# Substitutions at the interface of a rubrerythrin minibinder

The binder covers two adjoining areas of rubrerythrin from an unclassified Phycisphaerae bacterium. One is a largely nonpolar patch where helices meet a loop, and the other is a tyrosine-bearing helical face bordered by basic side chains. All structures and outcomes described here come from computation rather than measurement.

Target sequence: MQTNNSQAGSADLPETVPPPTDESPGHGPDKLLAIGAYGETVAAYRYLVLSEKASREDHRRTFADMADEEQGHKQRLQKLLAELYPQADFVLAPEDKELVVTGPRVIDVRDDASIGEAMRMILDTERKTAAFYAEHARHMPTAALRALFKELAEEGAEHHQRLREIARETGLPDS

Starting binder, 65 residues: MTEMEKLVEEYISKNAPKAKKMNYFEREKFFKKIAKIIAKELGLKSKAEIFLIIMENWDAYASRQ

This is the structural model for those sequences.
């Protein structure tokens, strides 16, 4: 497995994926980069809110780190978008955004119940984002872009796992 | 509708003709600037929430085209 350097979760997701037969419908690589960047932007904001509201200091630090990581992912995607597709001119439709985000983009975290609801929403978002990157990696036109999407899928799975651990440590119900 | 949401709607409506002529990168930069202006008007420290609301408003407006 020479191309699979990230081992977060080692989920069996890619082992059953058939060879691509055509490009992904409705999205070129420029739009796929923008969709990813949108998801990372929402994720970075949501983790920043949690880093301010979580009651345990170690959880606040972990959320702050995750916010920084998502911001870094956004910047990598946007840099490649600008370098490879400098004339990009599109708008993300609601259905594009649903590929990488669950629930209201702005979260209102005031108490333990709303933290729990936010964490469940973010868990589902991380699952969607990882699936988005994994599904579309094969459709990216260069080895570098394919490797980036594979890496981001694995990092999303890692974030999902870290978030699940925090949820259990706070006594939140399993979703 | 919150005061923040009202301001975003007003700014998007006023600036839509200009924003339609921008490419993806120019619009994001422009919307970050608008978010700073609105944050200042509301006395808020963070612009991140406002920027997301701007993106949602713009994408909804442009998708109707």
């Amino acid at each position: 497995m020479q191309t699979n350097n990230s081992q977060a979760g080692s989920a069996d997701l890619p082992e059953t994926v058939p060879p691509p037969t055509d490009e992904s419908p409705g999205h070129g690589p420029d739009k796929l980069l923008a969709i990813g960047a949108y998801g990372e932007t929402v994720a970075a904001y949501r983790y920043l809110v949690l880093s301010e509201k979580a009651s345990r200091e170690d959880h606040r630090r972990t959320f702050a780190d995750m916010a920084d990581e998502e911001q870094g992912h956004k910047q990598r995607l946007q840099k490649l978008l600008a370098e490879l597709y400098p004339q990009a001119d599109f708008v993300l439709a609601p259905e594009d955004k649903e590929l990488v985000v669950t629930g209201p983009r702005v979260i209102d975290v005031r108490d333990d119940a709303s933290i729990g609801e936010a964490m469940r929403m973010i868990l589902d978002t991380e699952r969607k984002t990882a699936a988005f990157y994994a599904e579309h990696a094969r459709h990216m036109p260069t080895a570098a872009l394919r490797a980036l999407f594979k890496e981001l899928a694995e990092e999303g799975a890692e974030h999902h796992q870290r978030l699940r651990e925090i949820a259990r440590e706070t006594g939140l119900p399993d979703s | 509708m919150t005061e923040m949401e009202k301001l975003v709607e007003e700014y998007i409506s006023k600036n839509a003709p200009k924003a339609k002529k921008m490419n993806y990168f120019e619009r994001e930069k422009f919307f970050k600037k608008i978010a700073k202006i609105i944050a200042k008007e509301l006395g808020l420290k963070s612009k991140a929430e406002i920027f997301l609301i701007i993106m949602e408003n713009w994408d909804a407006y442009a998708s109707r085209q």

Binder helix 2 sets Y24 and F25 on the nonpolar patch, around target L81, while its R27 pairs with target D89. Helix 3 runs across target Y45 and V106, and its E56 reaches target Y38, K97 and R105. Each candidate carries substitutions in the binder and is compared with the current lead, initially the starting design.

## Helix 3 on the tyrosine face

The first candidate, L52->F, replaces a leucine resting on target V42 and Y45. It underperforms in silico. The phenylalanine keeps those neighbors and adds target Y38, T41 and R105, but the distant salt bridge from binder E28 to target K74 disappears. The larger ring may shift how the binder sits.

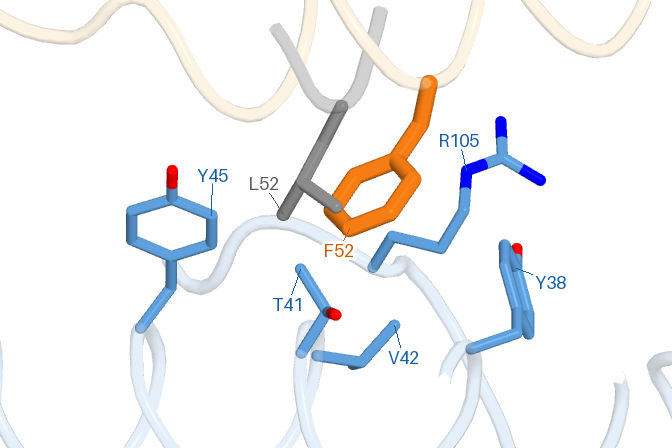
L52->F beside target Y38, T41, V42, Y45 and R105, with the old side chain gray, the new one orange and target residues blue. The close-ups each come from a single predicted structure, whose polar contacts are dashed; some don't hold up in repeat predictions, and the text doesn't count them.

E49->V and A62->M alter helix 3 residues that touch target Y45 and V106, and target V91, respectively. This candidate is level with the current lead in silico and is not kept. Both new side chains retain the same partners, suggesting that position 49 can do its packing without a charge.

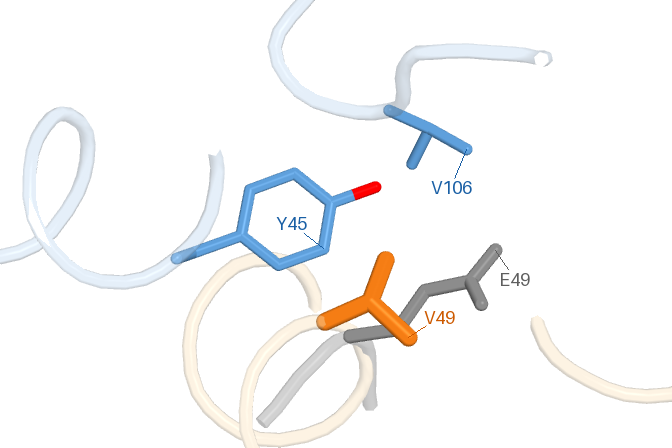
E49->V with target Y45 and V106.

E49->K and L52->P change two of the residues lying against target Y45. The pair underperforms by a wide margin in silico. The lysine only grazes target V49, the proline meets target Y45 and R105, and binder Y24 gains a hydrogen bond to target Q78. Proline lacks the backbone NH that a helix needs and is a plausible cause, although the lost packing at 49 may also matter.

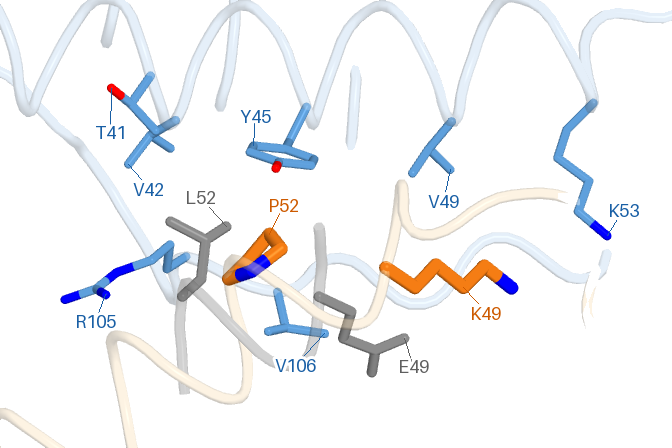
L52->P and E49->K near target V42, Y45, V49, R105 and V106.

## Helix 2 and the nonpolar patch

N23->D changes a loop residue that skims target P86, A88 and D89, while E28->N replaces a glutamate that pairs with target K74 and hydrogen-bonds to Q78. In silico, the candidate underperforms. Binder N28 hardly reaches target Q78, D23 lies against target D89, and F25 picks up target Y85. Adjacent carboxylates and the lost polar bonds are both possible costs.

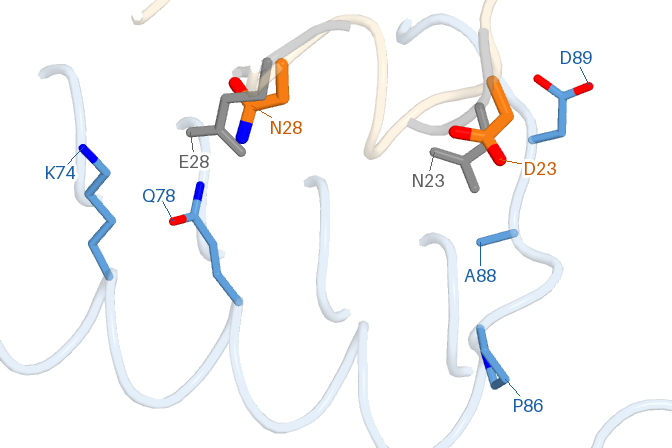
N23->D and E28->N with target K74, Q78, P86, A88 and D89.

Y24->L removes a ring seated on target A34, L81 and F90, and is combined with E49->F at the contact with target Y45 and V106. This combination also underperforms in silico. The phenylalanine keeps the glutamate's partners, whereas the leucine trades target A34 for A88. It may fill the patch less completely than tyrosine, though neither change is tested alone.

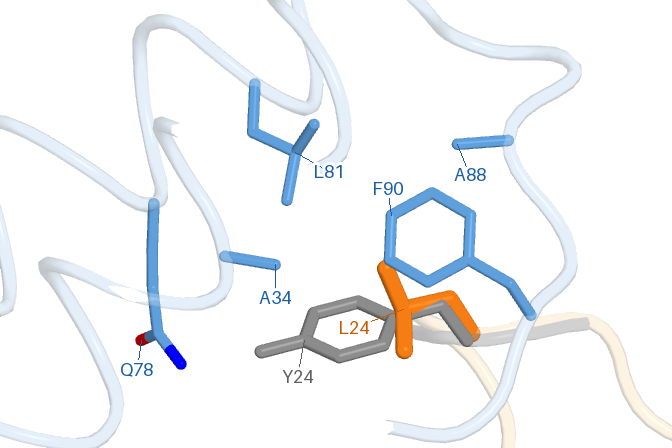
Y24->L among target A34, L81, A88 and F90.

## Around target Y45 and its basic border

E49->D shortens the side chain lying on target Y45 and V106 by one methylene while preserving its charge. The candidate underperforms the current lead in silico. Aspartate leaves target Y45 and only brushes V49, V106 and I107. The useful part of the glutamate therefore appears to be its hydrocarbon stem, consistent with the tolerance of valine.

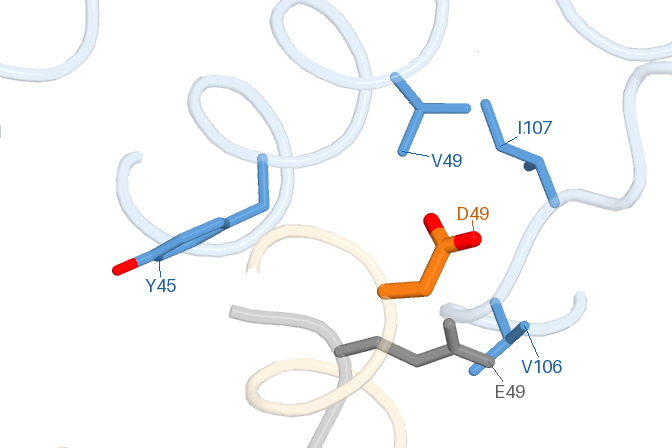
E49->D near target Y45, V49, V106 and I107.

The next candidate combines E49->S, at that same contact, with L52->Y, over target V42 and Y45. It underperforms heavily in silico. Serine keeps target Y45 but loses V106, the tyrosine adds target R105, and binder Y24 again bonds to target Q78. Too little side chain at 49 and too much at 52 could each contribute.

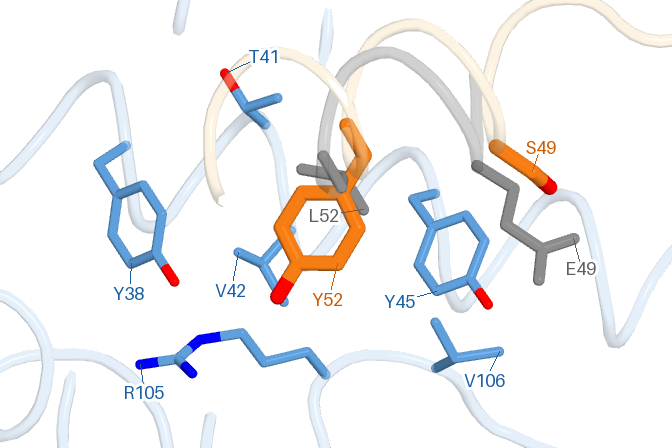
L52->Y and E49->S with target V42, Y45, R105 and V106.

L52->Y is also paired with E56->P, which removes a hydrogen bond to target Y38 and salt bridges to K97 and R105. In silico the candidate underperforms severely, and no reliable binding arrangement emerges. Its contacts cannot be interpreted, but proline would be expected to distort helix 3 as well as remove an acid suited to this basic border.

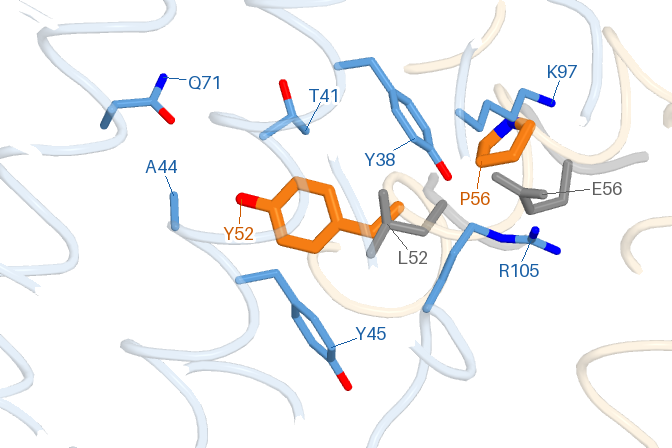
L52->Y and E56->P with target Y38, Y45, K97 and R105.

E28->S gives up the side chain bonded to target K74 and Q78, and E49->D shortens the one on target Y45 and V106. Together they underperform in silico. The serine makes no lasting contact, and the aspartate retains only target Y45. Because E49->D is unfavorable alone, the serine's share is unclear.

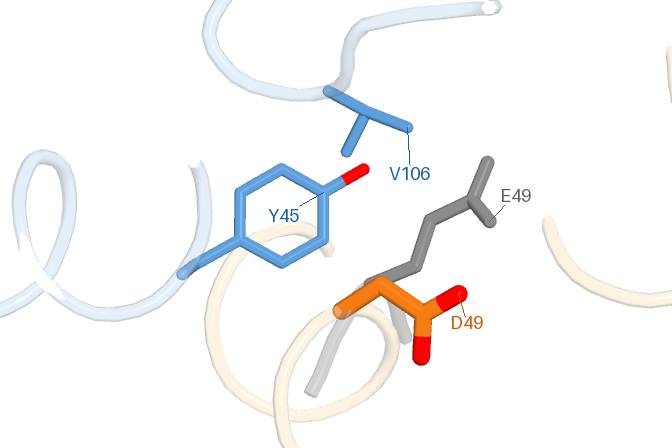
E49->D beside target Y45 and V106.

## The edges of the interface

F25->L replaces a helix 2 ring that spans target L81, A82, P86 and A88. This candidate outperforms the starting design in silico and becomes the current lead. Leucine keeps target L81 and A82, while binder N23 gains a hydrogen bond to the backbone of target P86. The smaller side chain may let the neighboring loops settle together.

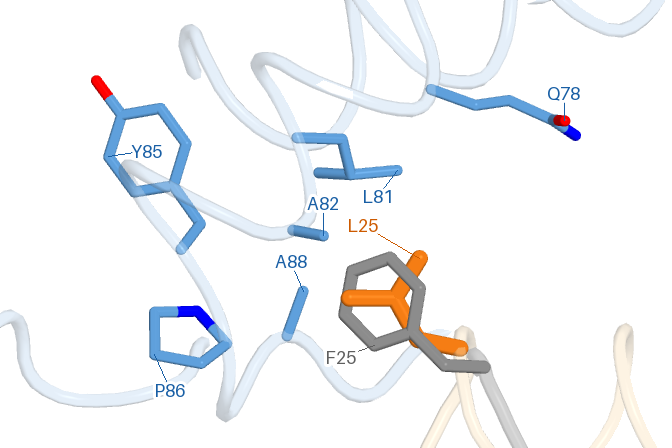
F25->L with target L81, A82, P86 and A88.

S46->R changes a loop serine, just before helix 3, that makes only glancing contact with target L48. The substitution outperforms the current lead in silico and is carried forward. Arginine forms a salt bridge with target E52, probably because it has both the reach and the positive charge that serine lacks.

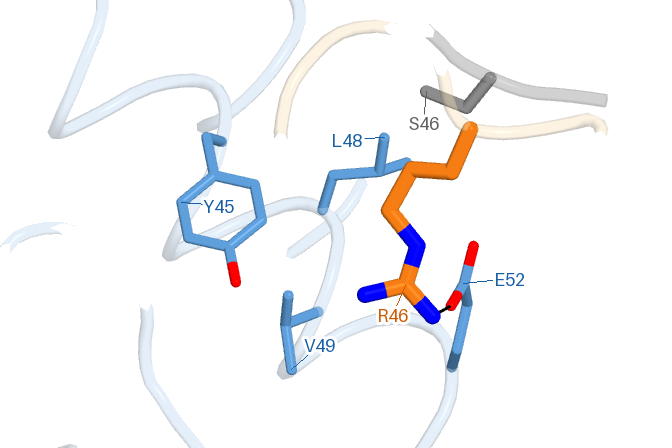
S46->R near target Y45, L48, V49 and E52.

N23->D now alters the residue bonded to the backbone of target P86, alongside E49->H at target Y45 and V106. The result underperforms sharply in silico. Histidine keeps both partners, but the aspartate rests on target Q87 without the hydrogen bond. A carboxylate cannot donate to a backbone carbonyl and may be repelled by target D89, although the histidine could share responsibility.

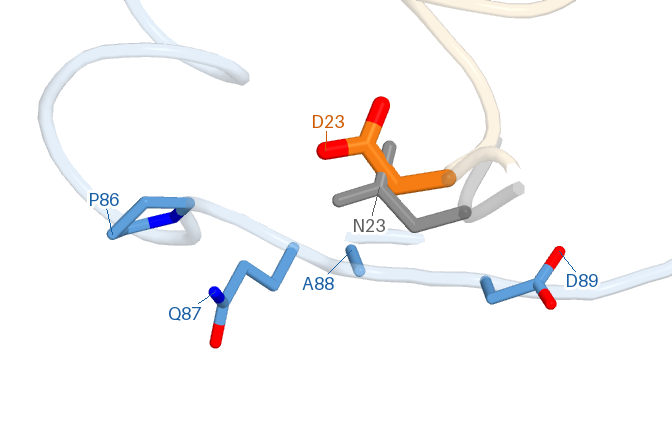
N23->D with target P86, Q87, A88 and D89.

I54->A trims a helix 3 residue with no persistent target contact. The candidate roughly matches the current lead in silico and is set aside. Alanine likewise stays clear of the target, which probably explains the indifference.

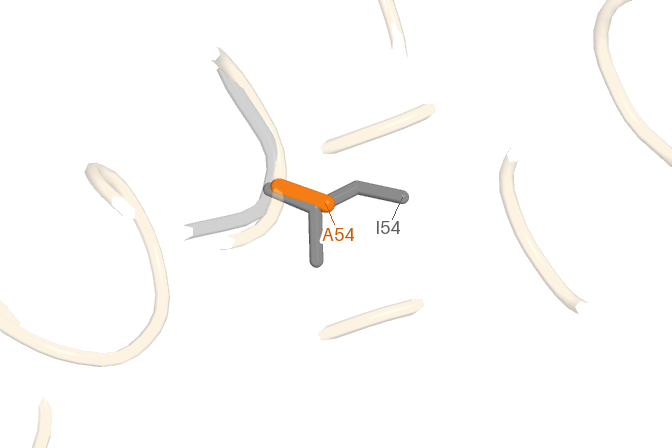
I54->A, with no target residue close enough to be drawn.

## Polar and nonpolar contacts across both areas

E28->S, at the contact with target K74 and Q78, is combined with L52->K, over target V42 and Y45. This candidate greatly underperforms in silico, and its placement on the target is too uncertain to assign contacts. Lysine would bring a positive charge onto a nonpolar surface near target R105, a likely penalty that cannot be separated from the serine's effect.

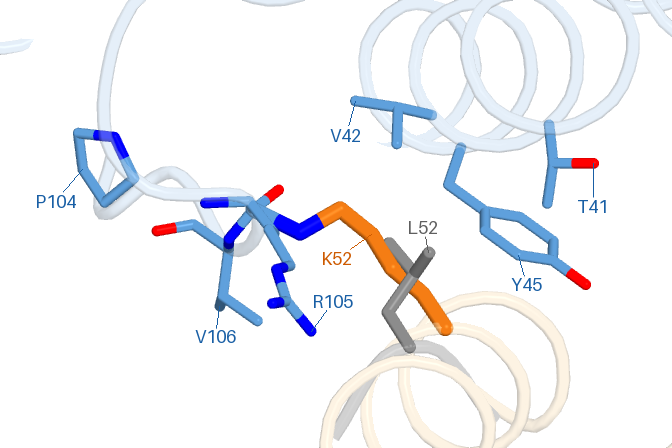
L52->K near target V42, Y45, R105 and V106.

R46->F replaces the arginine paired with target E52. It underperforms in silico. The ring lies against that glutamate but cannot complement its charge, which supports an electrostatic role for arginine. Elsewhere, binder E28 loses its salt bridge to target K74, and binder D59 gains contact with target L92.

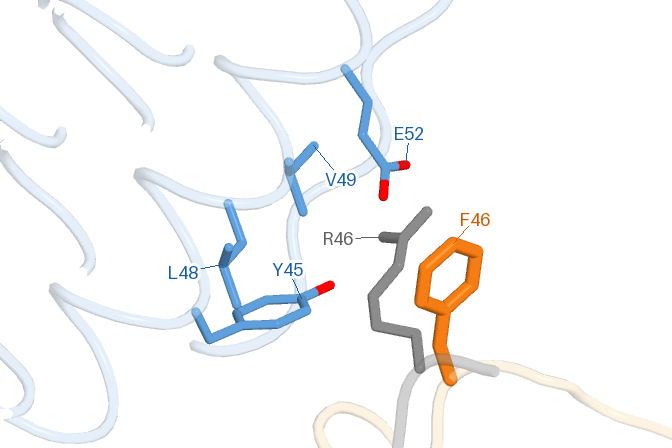
R46->F with target Y45, L48, V49 and E52.

N23->T replaces the asparagine bonded to the backbone of target P86, and M55->Q a helix 3 methionine that just reaches target K97. The pair outperforms in silico and becomes the current lead. Threonine settles against target Q87, and glutamine against target Y38. Either contact may account for the gain, which comes despite the loss of the P86 hydrogen bond.

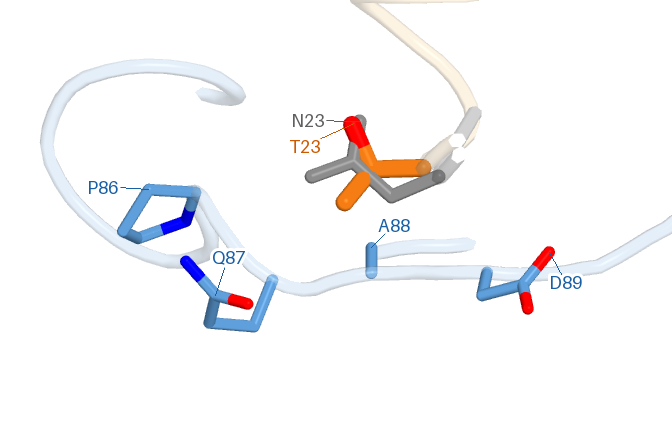
N23->T beside target P86, Q87, A88 and D89.

E28->M removes the glutamate bonded to target K74 and Q78, while L52->V shortens the leucine on target V42 and Y45. In silico, this candidate outperforms the current lead and replaces it. Methionine only brushes target Q78, valine sits on target Y45 and R105, and binder E49 gains a hydrogen bond to target Y45. The compact valine may seat helix 3 better, but its contribution is not isolated. The salt bridge to target K74 is evidently dispensable in this combination.

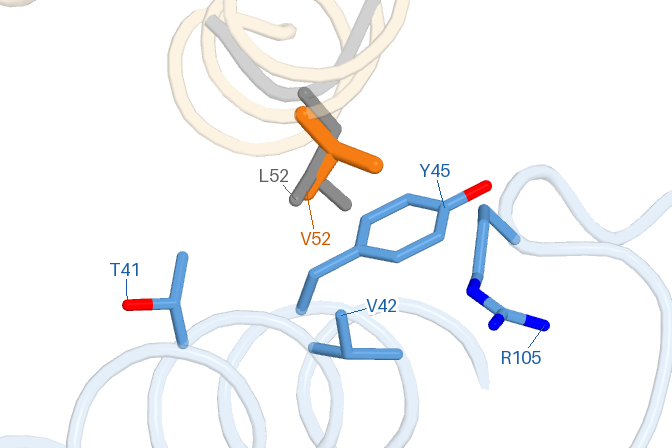
L52->V with target T41, V42, Y45 and R105.

## The resulting complex

The best design carries N23->T, F25->L, E28->M, S46->R, L52->V and M55->Q. It far outperforms the starting design in silico, and its interface is predicted with confidence.

Final binder: MTEMEKLVEEYISKNAPKAKKMTYLERMKFFKKIAKIIAKELGLKRKAEIFVIIQENWDAYASRQ

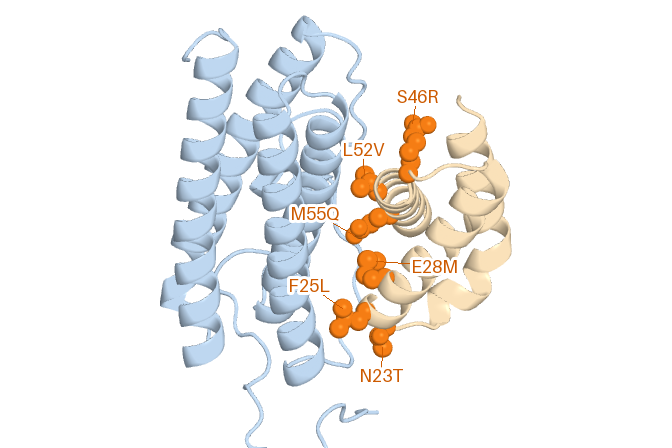
The final complex, with the target pale blue, the binder pale orange and side chains that differ from the start as orange spheres.

## What the target favors

On the nonpolar patch, the predictions favor leucine over phenylalanine at binder position 25, against target L81 and A82. They support retaining Y24 on target A34, L81 and F90. Binder R27, never varied, pairs with target D89 and bonds to the backbone of F90. Neutral threonine is accommodated at 23, whereas aspartate appears only in underperforming pairs. Position 28 need not be acidic.

On the tyrosine face, the predictions favor a compact aliphatic residue at binder position 52 and a side chain at 49, such as glutamate or valine, that covers both target Y45 and V106. Binder A48, F51 and I53 complete the packing, with Q55 on target Y38. The acids at 56 and 59 complement target K97, and E56 also bonds to target Y38. Arginine is preferred at 46, near target E52, although that salt bridge is not among the final model's main contacts.

The predictions argue against aromatic rings at binder position 52 and aspartate at 49. On the weaker evidence of paired substitutions, they also disfavor lysine at 52 and proline within helix 3.